# Fitting a minibinder to a Sphingobium AraC family regulator

The chemical problem at this site is that greasy and charged surfaces are interleaved. The target, an AraC family transcriptional regulator from Sphingobium, presents leucine, isoleucine and phenylalanine side chains among several arginines. A binder has to cover the hydrocarbon while leaving those positive charges access to water or a polar partner.

Target sequence: MTDTPTLSEVADKLHIAQRTLIRRLGRLGTTYQEITDRFLFCRAREMLENDQLAIKEIAAAIGFDDPANFGKAFKRWCGMSPGSYRKQRQDMGGTGPALSAETH

The starting design is a 65-residue minibinder with three helices: QNSFKIDFLFFLFQEIRSRLASRFSRGGSGKKLSIREWLFSDDDDDEVVYFDDDDFSSYFRSIIA

A model of the two together, with the target as the first chain:
Amino acid sequence: MTDTPTLSEVADKLHIAQRTLIRRLGRLGTTYQEITDRFLFCRAREMLENDQLAIKEIAAAIGFDDPANFGKAFKRWCGMSPGSYRKQRQDMGGTGPALSAETH
Amino acid sequence: QNSFKIDFLFFLFQEIRSRLASRFSRGGSGKKLSIREWLFSDDDDDEVVYFDDDDFSSYFRSIIA
Repeated sequence: MTDTPTLSEVADKLHIAQRTLIRRLGRLGTTYQEITDRFLFCRAREMLENDQLAIKEIAAAIGFDDPANFGKAFKRWCGMSPGSYRKQRQDMGGTGPALSAETH
Repeated sequence: QNSFKIDFLFFLFQEIRSRLASRFSRGGSGKKLSIREWLFSDDDDDEVVYFDDDDFSSYFRSIIA
């Protein structure tokens, strides 16, 4: 339900070869994996705003079988764990955390 | 299909469009192509490509229909 499409699935849907899609994205300075990671990061951040969603539920919703892998990926994307990110936003509100990633 | 995959496809196309627009804003001598034409092009040149907003929306609807 929540898996992002594979490169192969997207290439098939667009009726182009996988190599072509890889090459077009490479010319733009990116990769399919990087775009996938960015999409998942944006979705996770949005979901973390909702206090009703447990970290485990967010991980599952964006296609991570193991919440630990989600935590690792999110820390790689953002510099802190998902739980710390949520807590920081709740605790500091508008105090202007230097950690705001959206400006960079 | 599910809406998650559709959302991803939209995000993917927006990333492509944004990066192409950035190249165009650098003053390159680019060809105006539809997103379909760009995807099927065999040209590997440094030619700057950009899209019409209406073309992008129309193509996107056609692939998720």

All structures and outcomes here are computed, and none has been tested experimentally. Each trial alters the best design so far, called the template, and is compared with it.

## Trial 1: position 43

Proline in place of the binder's Asp43 is predicted to leave binding about the same. This loop residue gives up a backbone hydrogen bond to target Arg24 and only grazes target Arg27. Meanwhile, binder Leu39 gains a backbone hydrogen bond to Arg24, and binder Asp42 forms salt bridges with both arginines, which may compensate. The template keeps Asp43.

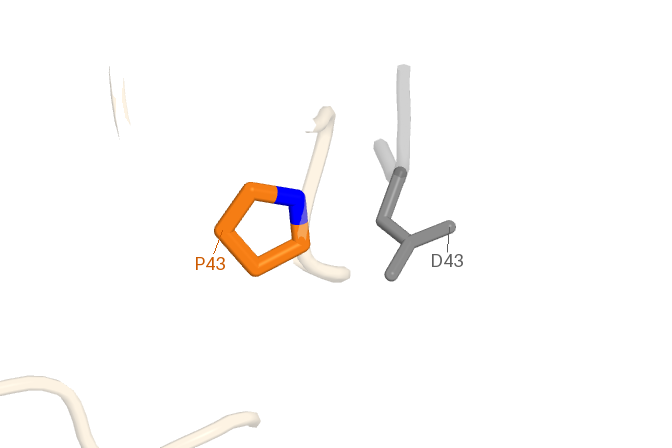
Proline in place of Asp43, with the old binder laid onto the new pose and no target residue near enough to draw; close-ups show old side chains in gray, new ones in orange and target residues in blue. The close-ups each come from a single predicted structure, whose polar contacts are dashed; the description keeps to bonds found in a majority of the models.

## Trial 2: positions 4, 5 and 42

Serine in place of Phe4, histidine in place of Lys5 and glutamine in place of Asp42 together make no appreciable difference to predicted binding. In helix 1, Ser4 trades the ring's broad packing for hydrogen bonds to target Asp3 and Arg43. His5 rests against target Thr4 and Pro5 but lacks the lysine's salt bridge to target Glu9. Loop position 42 stays peripheral. Gains and losses may cancel, and none of the substitutions is kept.

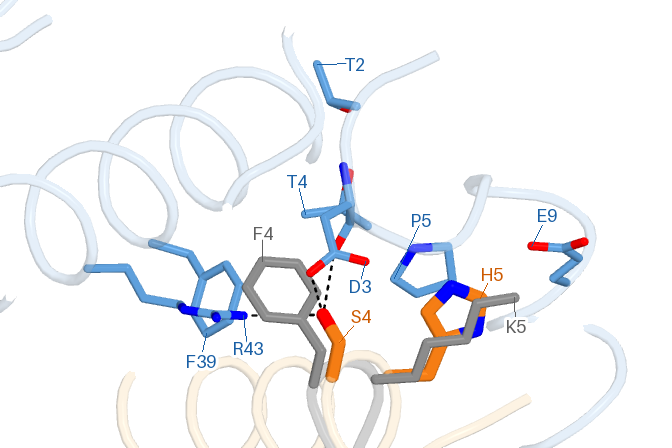
Serine in place of Phe4 and histidine in place of Lys5, with target Asp3, Pro5, Glu9, Phe39 and Arg43.

## Trial 3: position 9

With tyrosine in place of Leu9, predicted binding holds steady. The larger helix 1 side chain retains the contacts with target Val10 and Lys13 and also reaches target Pro5. There seems to be room for a ring but little reward for it, so the leucine stays.

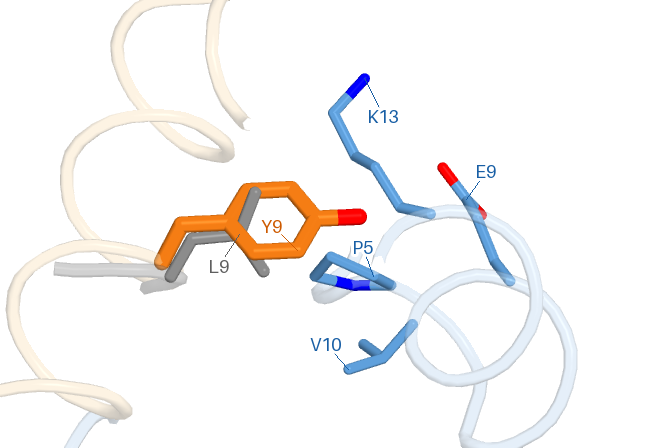
Tyrosine in place of Leu9, with target Pro5, Glu9, Val10 and Lys13.

## Trial 4: position 9

Valine in place of Leu9 also has little effect on predicted binding. The shorter side chain makes no consistent target contact, and binder Lys5 loses its salt bridge while some packing shifts elsewhere. Since both growing and shrinking are tolerated, position 9 probably contributes little. The template is unchanged.

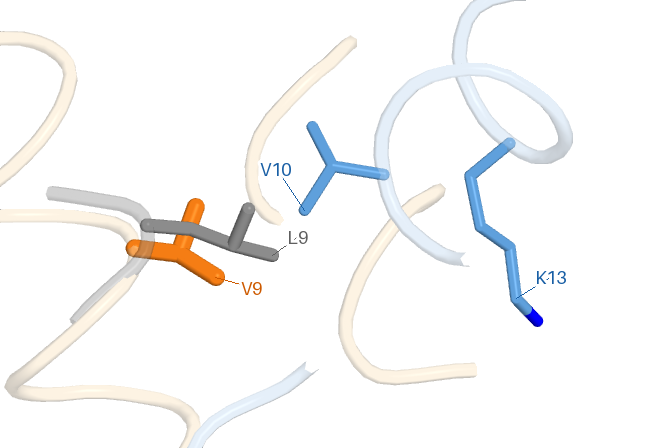
Valine in place of Leu9, with target Val10 and Lys13.

## Trial 5: positions 19, 42 and 63

Glutamate in place of Arg19, asparagine in place of Asp42 and leucine in place of Ile63 are predicted to be neutral as a set. In helix 1, Glu19 still touches target Leu28 but loses the hydrogen bond to its backbone and the contact with target Thr30. Removing a positive charge near target Arg38 may offset that. Asn42 hardly meets the target, while Leu63 in helix 3 adds packing against target Lys13. The set is not adopted.

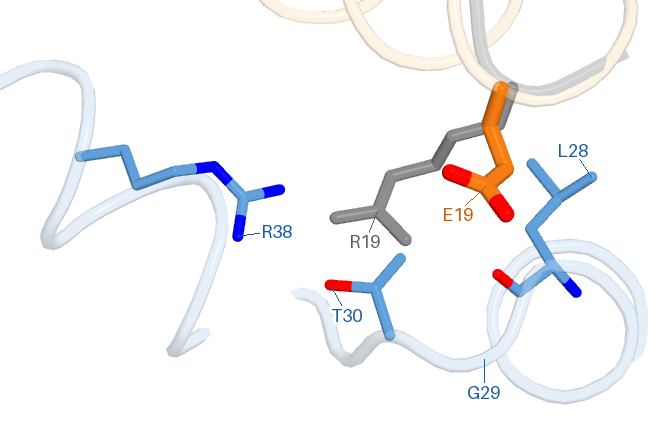
Glutamate in place of Arg19, with target Leu28, Gly29, Thr30 and Arg38.

## Trial 6: position 7

Putting glutamine in place of Asp7 leaves predicted binding where it was. This helix 1 position still leans on target Phe39, but the neutral amide cannot maintain the salt bridge with target Arg43. That pairing appears dispensable, though the template retains it.

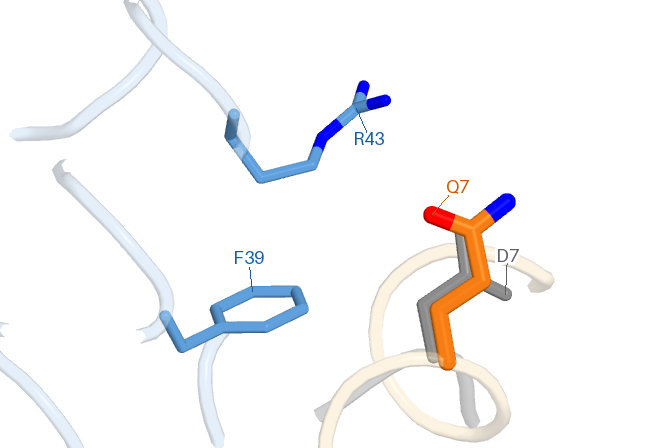
Glutamine in place of Asp7, with target Phe39 and Arg43.

## Trial 7: position 7

Arginine in place of Asp7 brings no clear change in predicted binding. The contact with target Phe39 survives, now with a like charge beside target Arg43. Negative, neutral and positive residues fare alike here, perhaps because water screens the charges. Asp7 remains.

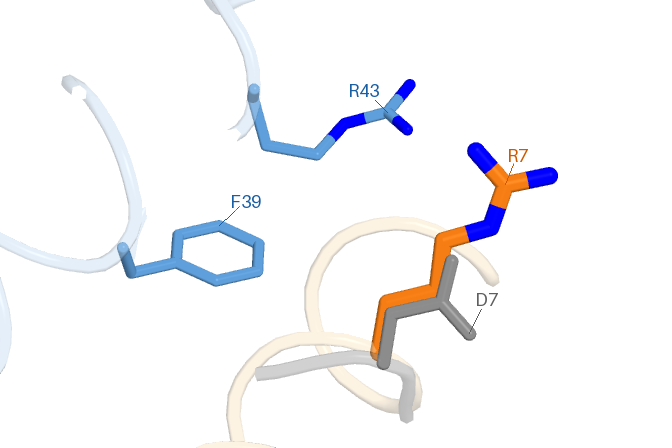
Arginine in place of Asp7, with target Phe39 and Arg43.

## Trial 8: position 45

Predicted binding is essentially unmoved by asparagine in place of Asp45. The original loop residue makes a backbone hydrogen bond with target Arg27, whereas the asparagine has no lasting contact. That bond seems to be worth little in this template, which stays as it is.

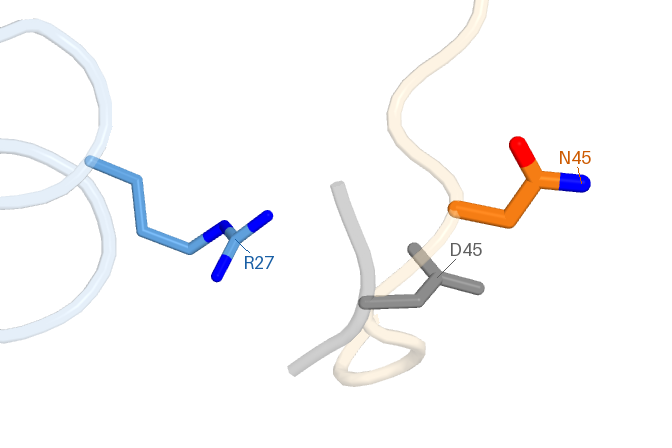
Asparagine in place of Asp45, with target Arg27.

## Trial 9: positions 9, 40 and 59

Phenylalanine in place of Leu9, tyrosine in place of Phe40 and leucine in place of Tyr59 produce no net shift in predicted binding. Phe9 reaches target Pro5, as tyrosine does. In helix 2, Tyr40 keeps touching target Ile16 and exchanges contact with target His15 for a hydrogen bond to the backbone of target Leu14. In helix 3, Leu59 loses touch with Leu14. Individual effects cannot be separated, and none of these is retained.

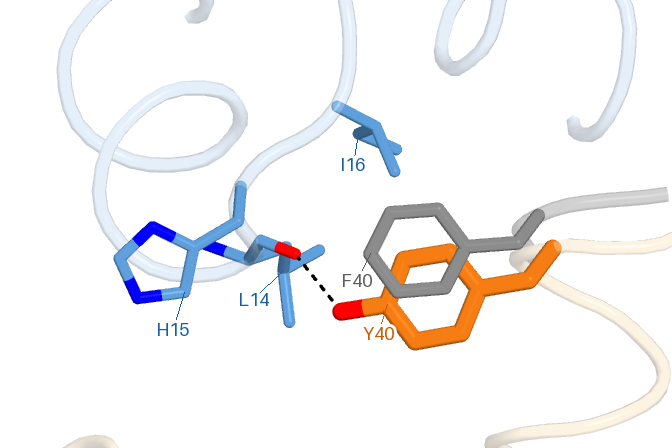
Tyrosine in place of Phe40, with target Leu14, His15 and Ile16.

## Trial 10: position 59

Alanine in place of Tyr59 is predicted neither to boost nor to diminish binding. Removing the ring ends this position's contact with target Leu14, while binder Leu39 picks up target Ile16. Other binder residues also cover Leu14, which may make the tyrosine redundant. The template keeps it.

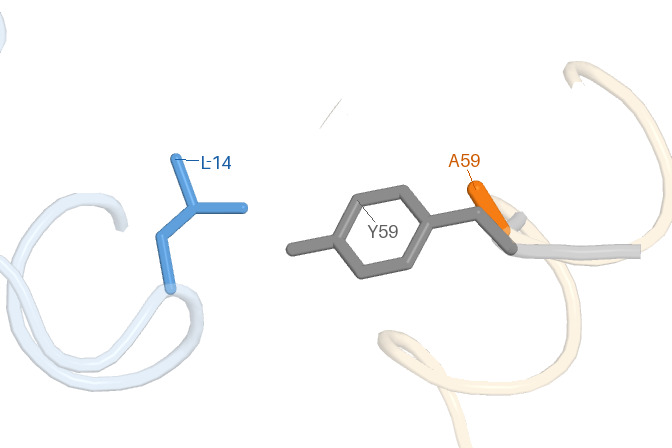
Alanine in place of Tyr59, with target Leu14.

## Trial 11: positions 4, 13 and 63

The combination of leucine in place of Phe4, leucine in place of Phe13 and valine in place of Ile63 is predicted to boost binding. All three side chains shrink but stay hydrophobic. Leu4 retains only target Asp3 and Phe39 as partners, and Leu13 in helix 1 just brushes target Leu14. Val63 still lies against Leu14 but lacks the earlier backbone hydrogen bond to target Lys13.

Elsewhere, binder Leu39 moves from target Leu14 to Arg24, and binder Asp43 gains a salt bridge with target Arg23. Less bulk may let the binder settle differently, but the mostly reduced contacts do not explain the gain, and no single substitution can be credited. This design becomes the template.

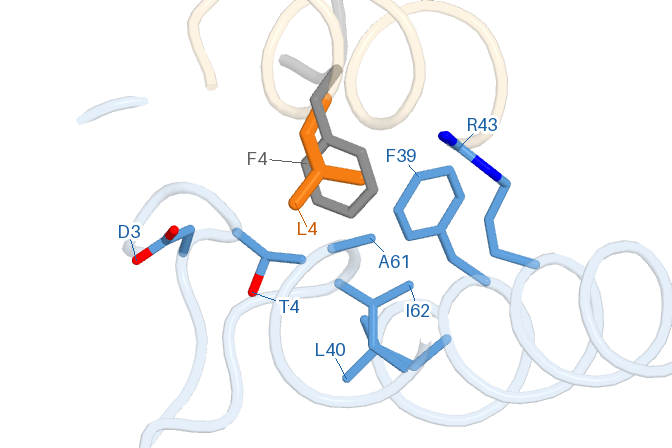
Leucine in place of Phe4, with target Asp3, Thr4, Phe39, Arg43 and Ile62.

## Trial 12: position 65

Aspartate in place of Ala65 leaves predicted binding much as before. The binder's last residue goes from skimming target Lys13 to having no stable contact, so the added negative charge finds no partner. It is not carried forward.

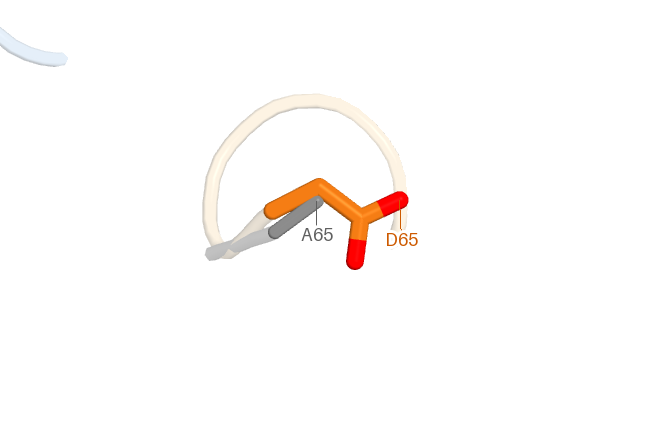
Aspartate in place of Ala65, with no target residue near enough to draw.

## Trial 13: position 38

Arginine in place of Trp38 is predicted to diminish binding. The helix 2 tryptophan lies against target Arg24 and Leu28, and a broad aromatic ring suits both a guanidinium group and a hydrocarbon. The arginine holds neither contact. Neighboring Leu39 and Phe40 also lose their packing, although binder Phe51 now reaches Arg24 and Leu28. The likely reading is that the tryptophan seats helix 2 on a patch ill suited to another positive charge. Trp38 stays.

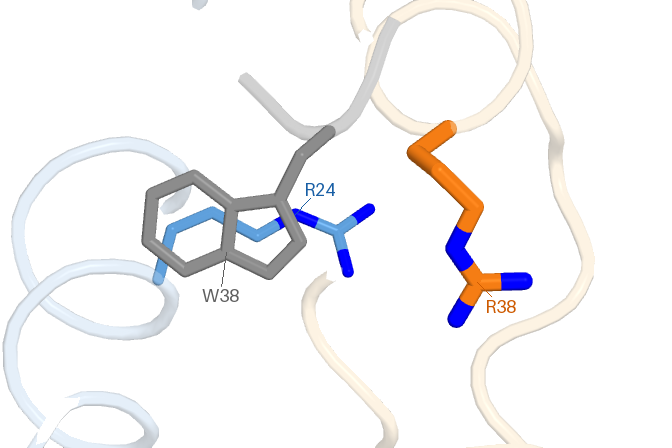
Arginine in place of Trp38, with target Arg24 and the old binder laid onto the new pose.

## Trial 14: positions 8, 11 and 42

Predicted binding diminishes with leucine in place of Phe8, histidine in place of Phe11 and glutamate in place of Asp42. In helix 1, Phe8 spans target Thr4, Pro5, Val10, Tyr32, Ile35, Thr36 and Phe39, whereas leucine reaches only Pro5 and Phe39. The more polar His11 keeps target Ile35 and Phe39 but lets go of Arg38.

Glu42 remains marginal, while binder Asp43 loses its salt bridges. Poorer filling of the hydrophobic surface is a plausible cause, though no substitution is tested alone. The template keeps all three original residues.

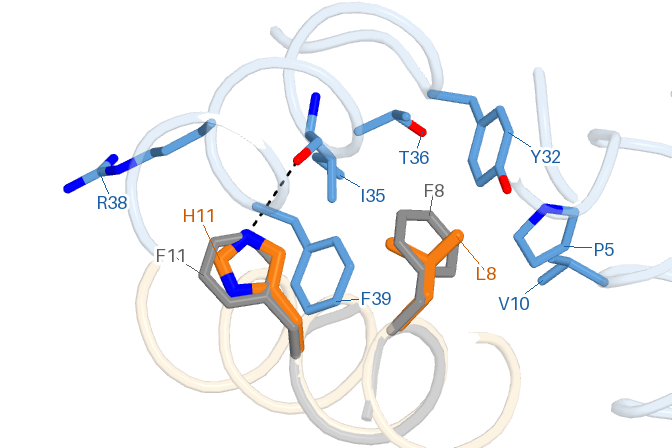
Leucine in place of Phe8 and histidine in place of Phe11, with target Pro5, Tyr32, Ile35, Arg38 and Phe39.

## Trial 15: position 20

Phenylalanine in place of Leu20 is predicted to diminish binding. The helix 1 leucine sits against target Leu28, yet the larger ring scarcely reaches that residue. Binder Asp43 loses its salt bridges to target Arg23 and Arg24, while new backbone hydrogen bonds form nearby. The ring may fit poorly and disturb the loop's placement. Leu20 is retained.

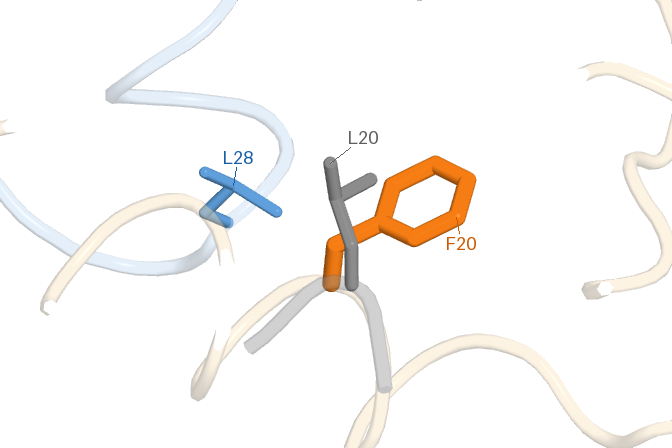
Phenylalanine in place of Leu20, with target Leu28.

## Trial 16: position 43

On the current template, proline in place of Asp43 is predicted to boost binding. The aspartate's salt bridges with target Arg23 and Arg24 disappear, as does its backbone hydrogen bond to target Arg27, which proline only grazes. Binder Asp42 picks up a salt bridge to Arg24.

Proline restricts backbone motion and may favor a useful loop shape. The same substitution is neutral in trial 1, so any such benefit evidently depends on the substitutions from trial 11. Pro43 joins the template.

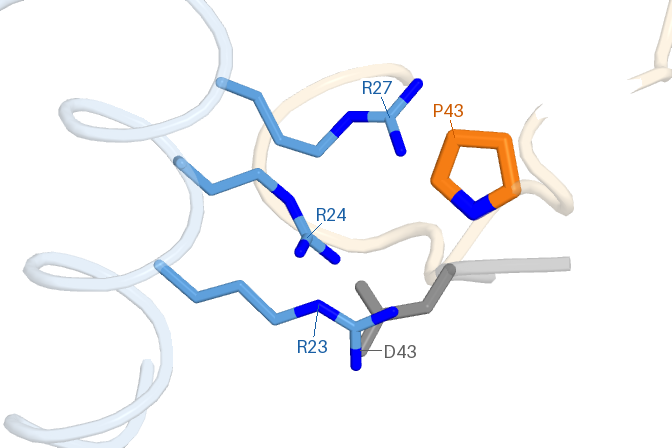
Proline in place of Asp43, with target Arg23, Arg24 and Arg27.

## Trial 17: position 23

Lysine in place of the binder's Arg23 is predicted to boost binding. This helix 1 position loses its hydrogen bond to the backbone of target Arg27 and still holds a positive charge near that residue. Binder Asp42 also loses its bridge to target Arg24, and binder Glu15 no longer touches target Ile35. These contacts offer no clear explanation for the gain. Lys23 is kept.

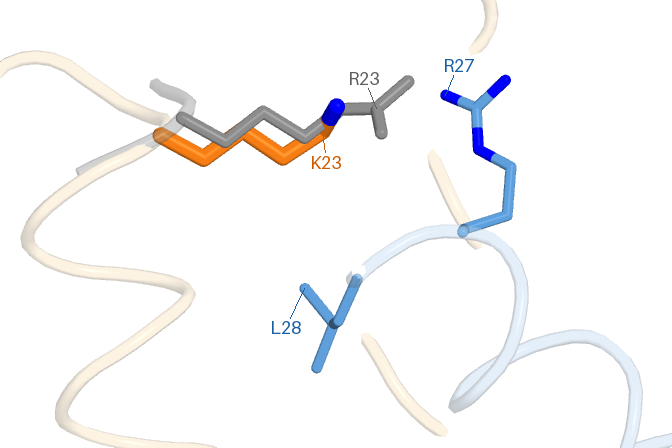
Lysine in place of binder Arg23, with target Arg27 and Leu28.

## What this target wants from a binder

The best design overall carries Leu4, Leu13, Lys23, Pro43 and Val63. It is predicted to bind far better than the starting design, and its interface is modelled with confidence.

Final sequence: QNSLKIDFLFFLLQEIRSRLASKFSRGGSGKKLSIREWLFSDPDDDEVVYFDDDDFSSYFRSVIA

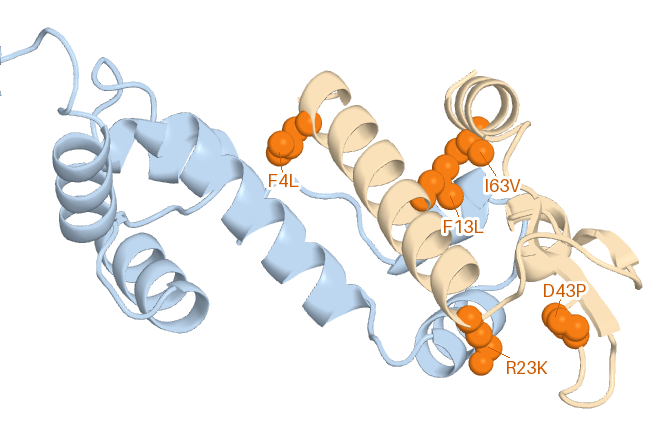
The final complex, with the target in pale blue, the binder in pale orange and side chains that differ from the start as orange spheres.

The predictions favor a hydrophobic face on binder helix 1, with the rings of Phe8 and Phe11 covering target Ile35 and Phe39. Binder Leu12 and Ile16 extend that face toward target Leu25 and Leu28, though neither is varied here. In helix 2, the predictions favor aromatic Trp38 against target Arg24 and Leu28, with Leu39 and Phe40 alongside covering target Leu14, His15 and Ile16.

Around this core, binder Glu15 pairs with target Arg38, and binder Asp42 and Asp45 pair with target Arg27. More salt bridges are not automatically better: position 7 tolerates charge reversal, and proline beats a well-paired aspartate at 43 once the smaller hydrophobic residues at 4, 13 and 63 are in place. In that setting, lysine is also preferred to arginine at 23. Positions 9, 59 and 65 appear permissive.

The predictions argue against arginine at binder position 38, phenylalanine in place of leucine at 20, and giving up both phenylalanines at 8 and 11, although that pair is only tested together with a substitution at 42.